# Mutating an antibody Fv against an Agromyces PqqD family protein

The target was a PqqD family protein from Agromyces: MRYALAADVGLEASGDAIYLAPLPDGPILALDGVAALIFTEATQGNREHLVDRVVAQVDGPVEEIAFHVDAFVHDLVARGLLVEEAA

The starting Fv, with its heavy (H:) and light (L:) chains each numbered sequentially, was: VH: QVQLVQSGAEVKKPGASVKVSCKASGYSFTNDKMNWMRQAPGQGLEWMGWIDVLFGITKYADKFQGRVTFTLDTSISTAYMELSRLRSDDTAVYYCARSKFLTGILDYWGQGTLVTVSS VL: DVVMTQSPLSLPVTLGQPASISCRSSQSLLDSNGKTYLHWYLQKPGQSPQLLIYKVSNRESGVPDRFSGSGSGTDFTLKISRVEAEDVGVYYCMQVVRFSPTFGQGTKLEIK

Modelled complex:
Amino acid sequence: MRYALAADVGLEASGDAIYLAPLPDGPILALDGVAALIFTEATQGNREHLVDRVVAQVDGPVEEIAFHVDAFVHDLVARGLLVEEAA
Amino acid sequence: QVQLVQSGAEVKKPGASVKVSCKASGYSFTNDKMNWMRQAPGQGLEWMGWIDVLFGITKYADKFQGRVTFTLDTSISTAYMELSRLRSDDTAVYYCARSKFLTGILDYWGQGTLVTVSS
Amino acid sequence: DVVMTQSPLSLPVTLGQPASISCRSSQSLLDSNGKTYLHWYLQKPGQSPQLLIYKVSNRESGVPDRFSGSGSGTDFTLKISRVEAEDVGVYYCMQVVRFSPTFGQGTKLEIK
Repeated sequence: MRYALAADVGLEASGDAIYLAPLPDGPILALDGVAALIFTEATQGNREHLVDRVVAQVDGPVEEIAFHVDAFVHDLVARGLLVEEAA
Repeated sequence: QVQLVQSGAEVKKPGASVKVSCKASGYSFTNDKMNWMRQAPGQGLEWMGWIDVLFGITKYADKFQGRVTFTLDTSISTAYMELSRLRSDDTAVYYCARSKFLTGILDYWGQGTLVTVSS
Repeated sequence: DVVMTQSPLSLPVTLGQPASISCRSSQSLLDSNGKTYLHWYLQKPGQSPQLLIYKVSNRESGVPDRFSGSGSGTDFTLKISRVEAEDVGVYYCMQVVRFSPTFGQGTKLEIK
């Protein structure tokens, strides 16, 4: 299982930020810093180890990181920006 | 230079609500958390919760769950804490403090807002 | 909740002498990533708290090297090698390993 960008969602990387928008006229969501990191790890690896991959790259309490990763990905799925896929 | 500037002192009656603002400047108000603490007169610090600026995700200490609400107005780089159904033991200085994304380190604090609850 | 217990609660010190403040947690603060998220703050009279030491032993920028932190597991210490007048205030330890974050009761340092 992994996450993928939903159909008809545009993605643009510019500098250190990632911009997501439902095409053609949906609102733009700008992701930078940790948000961009979580998005990248969610779409480029399996879901099972997503939290572990973020913990390896972020200096912070593990319990709090896990809470944020889950909440962030849930929000992107709820917004229709990410979907779950079989690996 | 990072600054957090809070709204002025408030006097409230029991049963009322109070809303304290915390305006951030000197950094990009996009990825951090805003934490809220309070300090009753002559007492120690108590953590109330945080709000994540990017996602709007909140976590509240159990003691305040159901009475406190954190909100943001990102257009003016301002965080808000609203505490309802005030009691006399809510009299305290209320602080906002920033933590850099997921670190839990409170590196900059507001000046404090005295809220007095008296009949 | 993790209970943080400081001792002493009141610490009168002669100028130029060392001071030591203990902070003990009811649970180990060693996180599963091998790090310990235990921080120290100073609240000078009439001021907001300010960060002194983060993650047990790291001094925040601008904090004099007479301040040092140490410890592991459940037992932590803040030391001031030579107390100066500007060091007066209340010192708090804080844990951010287990939700909810919690502070110790504070240690009031005074010049006697």

Every structure and binding outcome here was computed, not measured.

## Step 1: histidine in place of H:Lys33

In CDR-H1, H:Lys33 formed a salt bridge with the target's Glu64 and leaned on His68 (target residues carry no prefix). Judged against the starting design, our first baseline, histidine conferred no real change in predicted binding, so lysine stayed.

Histidine lost the bridge and only grazed His68. A hydrogen bond from H:Trp50 to Glu64 and extra packing by H:Ile57 may have compensated.

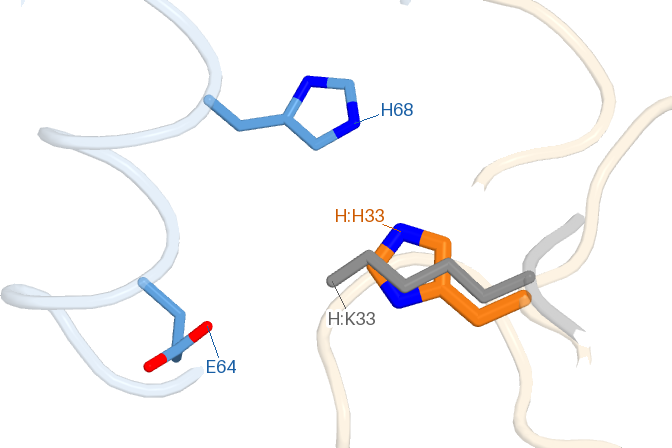
Histidine in place of H:Lys33 near Glu64 and His68, with the old side chain gray, the new one orange and target residues blue. Dashes in these pictures mark polar contacts in a single prediction; the description keeps to bonds found in a majority of the models.

## Step 2: glutamate in place of L:Asp31

L:Asp31 in CDR-L1 rested against Val62 and hydrogen-bonded to its backbone. It was changed to glutamate. What followed for predicted binding was a large impairment.

Glutamate kept that bond and touched Pro61, but L:Phe99 lost its backbone hydrogen bond to Glu63. The longer side chain may have shifted the fit, at a cost that a new salt bridge from L:Arg98 to Glu63 could not cover.

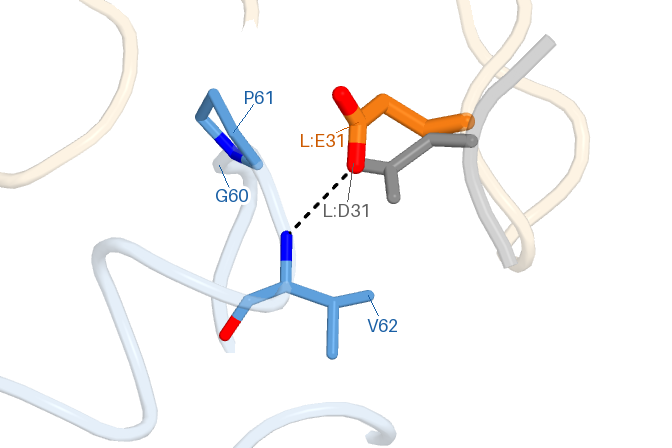
Glutamate in place of L:Asp31, with Gly60, Pro61 and Val62.

## Step 3: serine in place of H:Phe101

H:Phe101 in CDR-H3 lay against Val34. The predicted binding verdict for serine: improved, making this the new baseline.

Serine hardly reached Val34. Elsewhere, H:Trp50 gained a hydrogen bond to Glu64, while it and H:Lys33 lost contact with His68. The ring may have been too bulky for this spot.

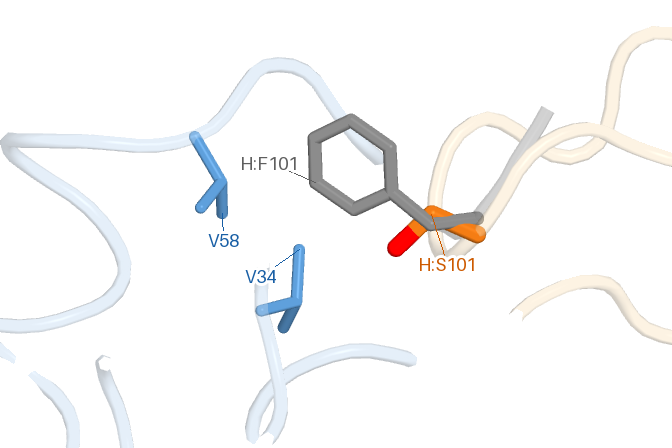
Serine in place of H:Phe101, with Val34 and Val58.

## Step 4: isoleucine in place of L:Phe99

L:Phe99 in CDR-L3 hydrogen-bonded to Glu63 through its own backbone. The computed effect of isoleucine was neutral for binding, and the baseline stood.

The bond survived, as backbone bonds often do. Isoleucine also touched Phe67 and L:Arg98 paired with Glu63, but H:Trp50 lost its bond to Glu64, perhaps an even trade.

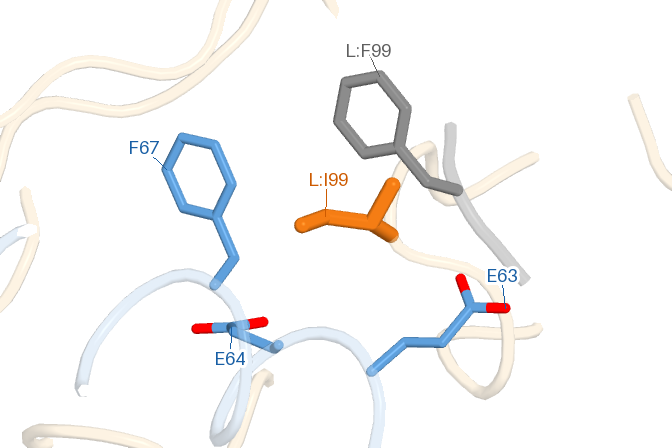
Isoleucine in place of L:Phe99, with Glu63, Glu64 and Phe67.

## Step 5: leucine in place of H:Phe55

In the baseline, H:Phe55 of CDR-H2 sat among Leu29, Phe72, Asp75, Leu76 and Arg79. Judged against that design, leucine conferred improved predicted binding and was carried forward.

Leucine touched only Leu29, Phe72 and Asp75, so broader contact was not the explanation. A smaller, more flexible hydrophobic group may have fitted this partly greasy patch more comfortably.

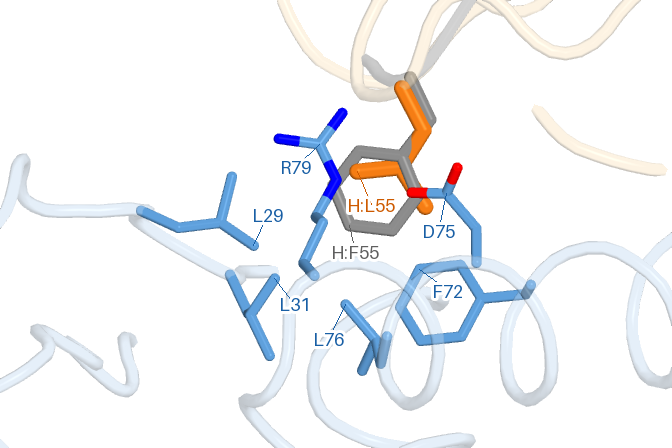
Leucine in place of H:Phe55, with Leu29, Leu31, Phe72, Asp75, Leu76 and Arg79.

## Step 6: tyrosine in place of H:Asn31

H:Asn31 in CDR-H1, which hydrogen-bonded to Asp32, was changed to tyrosine. What followed was impaired binding in the model.

Tyrosine bonded to the Ala30 backbone and lay against Leu31 and Asp32. However, H:Leu55 came away from Leu29 and H:Ile57 from Phe72, suggesting that the ring found room at the expense of CDR-H2.

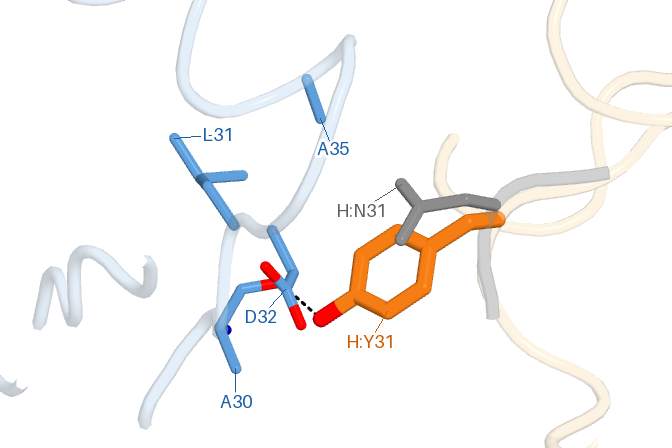
Tyrosine in place of H:Asn31, with Ala30, Leu31, Asp32 and Ala35.

## Step 7: threonine in place of L:Val96

L:Val96 in CDR-L3 made a nonpolar contact with Pro61. The predicted binding verdict for threonine: steady, so valine remained.

Threonine only brushed Pro61, and some heavy-chain contacts shifted. Its valine-like shape may explain why the added hydroxyl was tolerated.

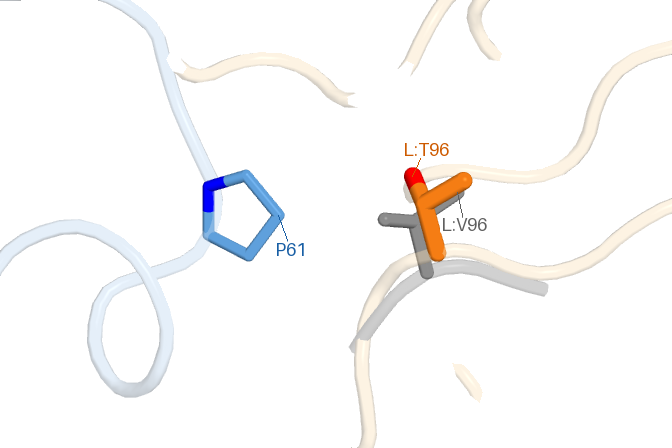
Threonine in place of L:Val96, with Pro61.

## Step 8: phenylalanine in place of L:Asn33

L:Asn33 in CDR-L1 hydrogen-bonded to the Gly60 backbone and touched Val62. The computed effect of phenylalanine was strongly unfavorable for binding.

The ring reached Val55 and Val62 but could not replace the amide's hydrogen bond. L:Asp31 also lost its bond to Val62, and L:Lys35 its salt bridge to Asp59. Hydrophobic contact was apparently a poor substitute for this polar network.

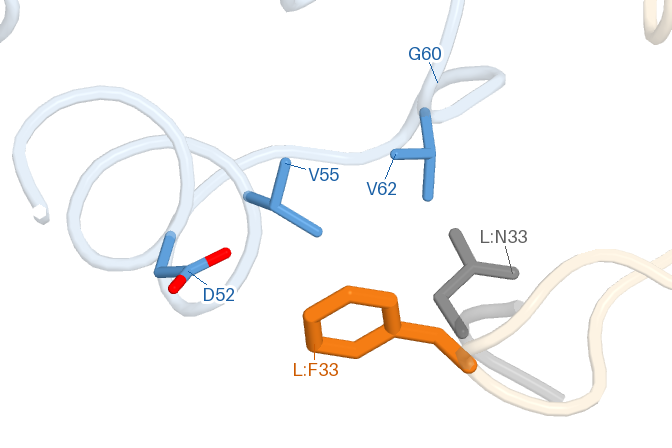
Phenylalanine in place of L:Asn33, with the target's Asp52, Val55, Gly60 and Val62.

## Step 9: proline in place of H:Lys59

H:Lys59 in CDR-H2 lay along Glu64 and Phe67, forming a salt bridge with the former. Judged against the baseline, proline conferred diminished predicted binding.

Proline kept only the Phe67 contact. H:Lys33 took up a bridge to Glu64, but H:Trp50 lost its bond there and H:Ile57 left Phe72. Proline's rigid backbone may have unsettled these neighbors.

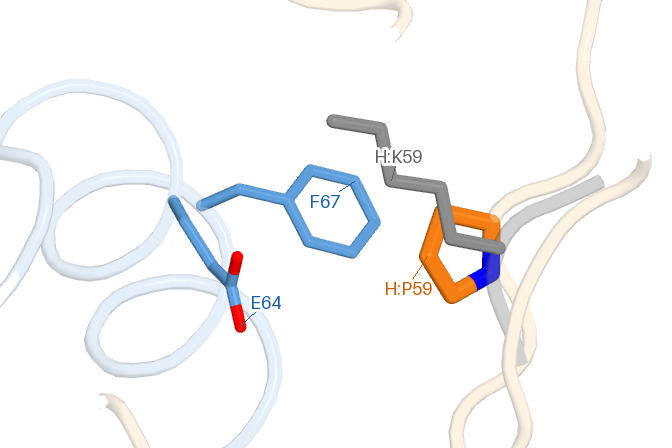
Proline in place of H:Lys59, with Glu64 and Phe67.

## Step 10: tyrosine in place of H:Asp52

H:Asp52 in CDR-H2, which touched His68, was changed to tyrosine. What followed for predicted binding was enhancement, and the mutation joined the baseline.

Tyrosine spanned His68 and Phe72. H:Ile57 traded Phe72 for Asp75, and the H:Leu55 backbone gained a hydrogen bond to Arg79. A ring probably complemented this aromatic face of the target helix better than a short carboxylate did.

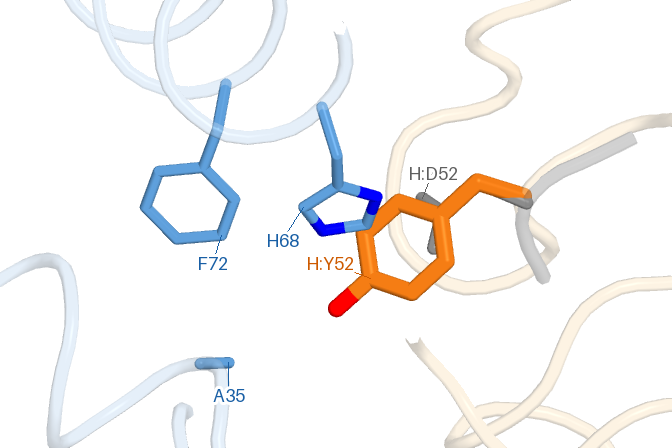
Tyrosine in place of H:Asp52, with Ala35, His68 and Phe72.

## Step 11: threonine in place of H:Val53

H:Val53 in CDR-H2 had no lasting contact with the target. The modelled binding verdict for threonine: steady, leaving the baseline as it was.

Threonine did not engage the target either, which likely explained the result, although H:Asn31 gained a hydrogen bond to the Asp32 backbone.

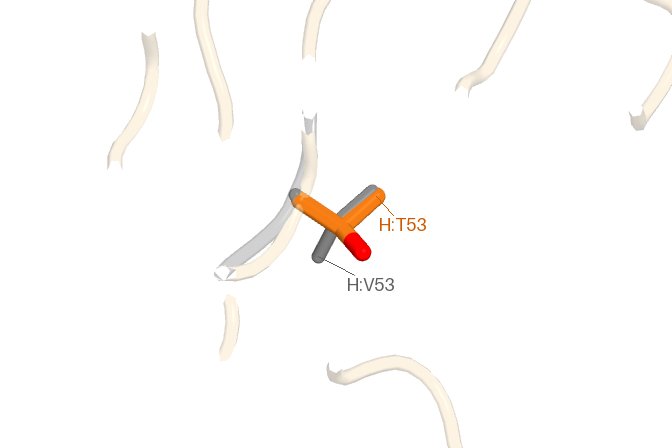
Threonine in place of H:Val53, with no target residue near enough to draw.

## Step 12: isoleucine in place of L:Phe99, revisited

In the baseline now carrying H:Leu55 and H:Tyr52, L:Phe99 still bonded to Glu63 through its backbone. The predicted effect of isoleucine was again neutral for binding, and it was not kept.

The bond persisted, and L:Arg98 once more paired with Glu63. The backbone seemed to matter more here than the choice between these side chains.

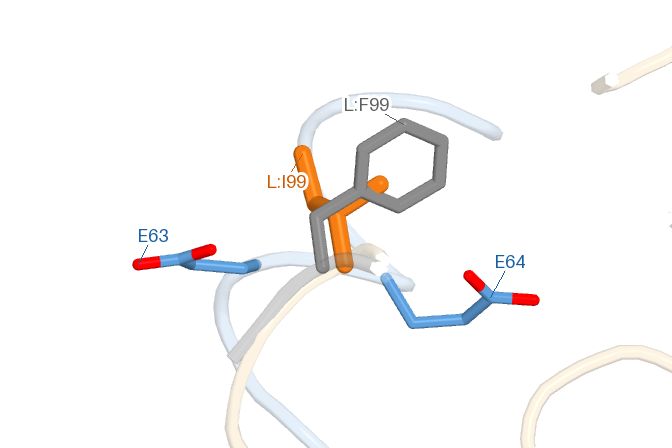
Isoleucine in place of L:Phe99, with Glu63 and Glu64.

## Step 13: leucine in place of H:Ile57

H:Ile57 in CDR-H2 rested on Ala71 and Asp75. Judged against the baseline, leucine conferred essentially no change in predicted binding, so isoleucine stayed.

Leucine kept both contacts and added Phe72. With H:Tyr52 and H:Leu55 already covering that ring, there may have been little left to gain.

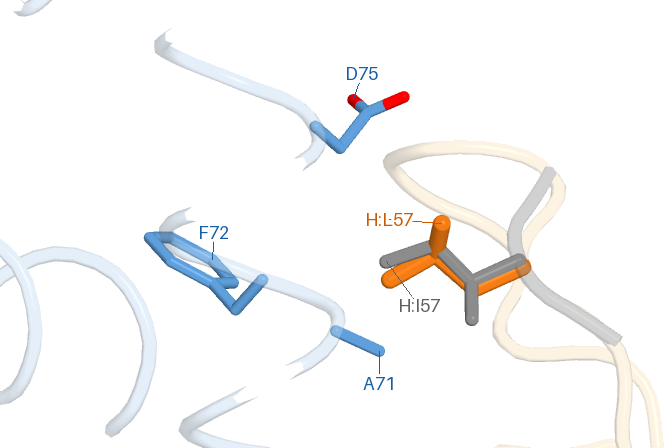
Leucine in place of H:Ile57, with Ala71, Phe72 and Asp75.

## Step 14: leucine in place of H:Tyr52

H:Tyr52, lying across His68 and Phe72, was changed to leucine. What followed for computed binding was a severe impairment.

Leucine, like the earlier aspartate, touched His68 but missed Phe72. This suggested that the position rewarded tyrosine's reach or flat ring, and that hydrophobicity alone was not enough.

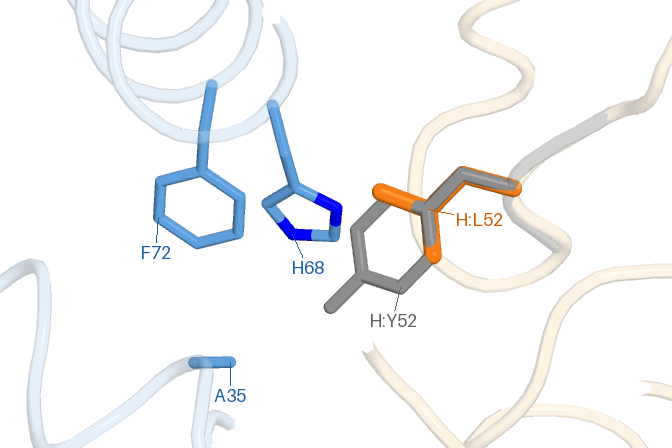
Leucine in place of H:Tyr52, with Ala35, His68 and Phe72.

## Step 15: serine in place of H:Asn31

In this baseline, H:Asn31 only skimmed Asp32. The predicted binding verdict for serine: steady, and asparagine remained.

Serine made the same faint contact. Unlike tyrosine, it was probably small enough to leave CDR-H2 undisturbed.

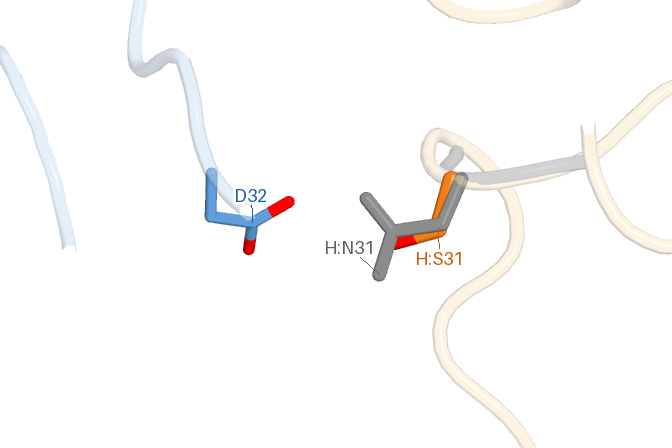
Serine in place of H:Asn31, with Asp32.

## H:Tyr52, H:Leu55 and H:Ser101 together

The best design came from step 10 and included the mutations of steps 3 and 5. It ranked far above the start in predicted binding, with a confidently modelled interface.

Its sequence was: VH: QVQLVQSGAEVKKPGASVKVSCKASGYSFTNDKMNWMRQAPGQGLEWMGWIYVLLGITKYADKFQGRVTFTLDTSISTAYMELSRLRSDDTAVYYCARSKSLTGILDYWGQGTLVTVSS VL: DVVMTQSPLSLPVTLGQPASISCRSSQSLLDSNGKTYLHWYLQKPGQSPQLLIYKVSNRESGVPDRFSGSGSGTDFTLKISRVEAEDVGVYYCMQVVRFSPTFGQGTKLEIK

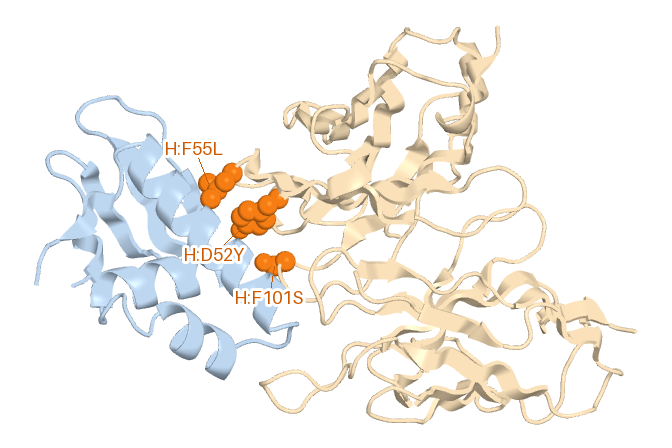
The final complex, with the target pale blue, the binder pale orange and the mutated side chains as orange spheres.

## What the predictions favored

On the heavy chain, the predictions favored an aromatic ring at H:52 spanning His68 and Phe72, leucine over phenylalanine at H:55, and a small residue at H:101. Either isoleucine or leucine served at H:57. H:Lys33, H:Trp50 and H:Lys59 covered Glu64, Phe67 and His68, while H:Leu102 supplied hydrophobic contact with Val34, Val58 and Ile65.

On the light chain, they favored a polar grip on the stretch from Asp59 to Glu63. Short side chains at L:31 and L:33 bonded to the target backbone, and L:Lys35, L:Tyr37 and L:Lys55 held Asp59.

The changes to avoid, by these predictions, were a longer acid at L:31, bulky rings at L:33, H:31 or H:101, proline at H:59, and a side chain at H:52 that fell short of Phe72.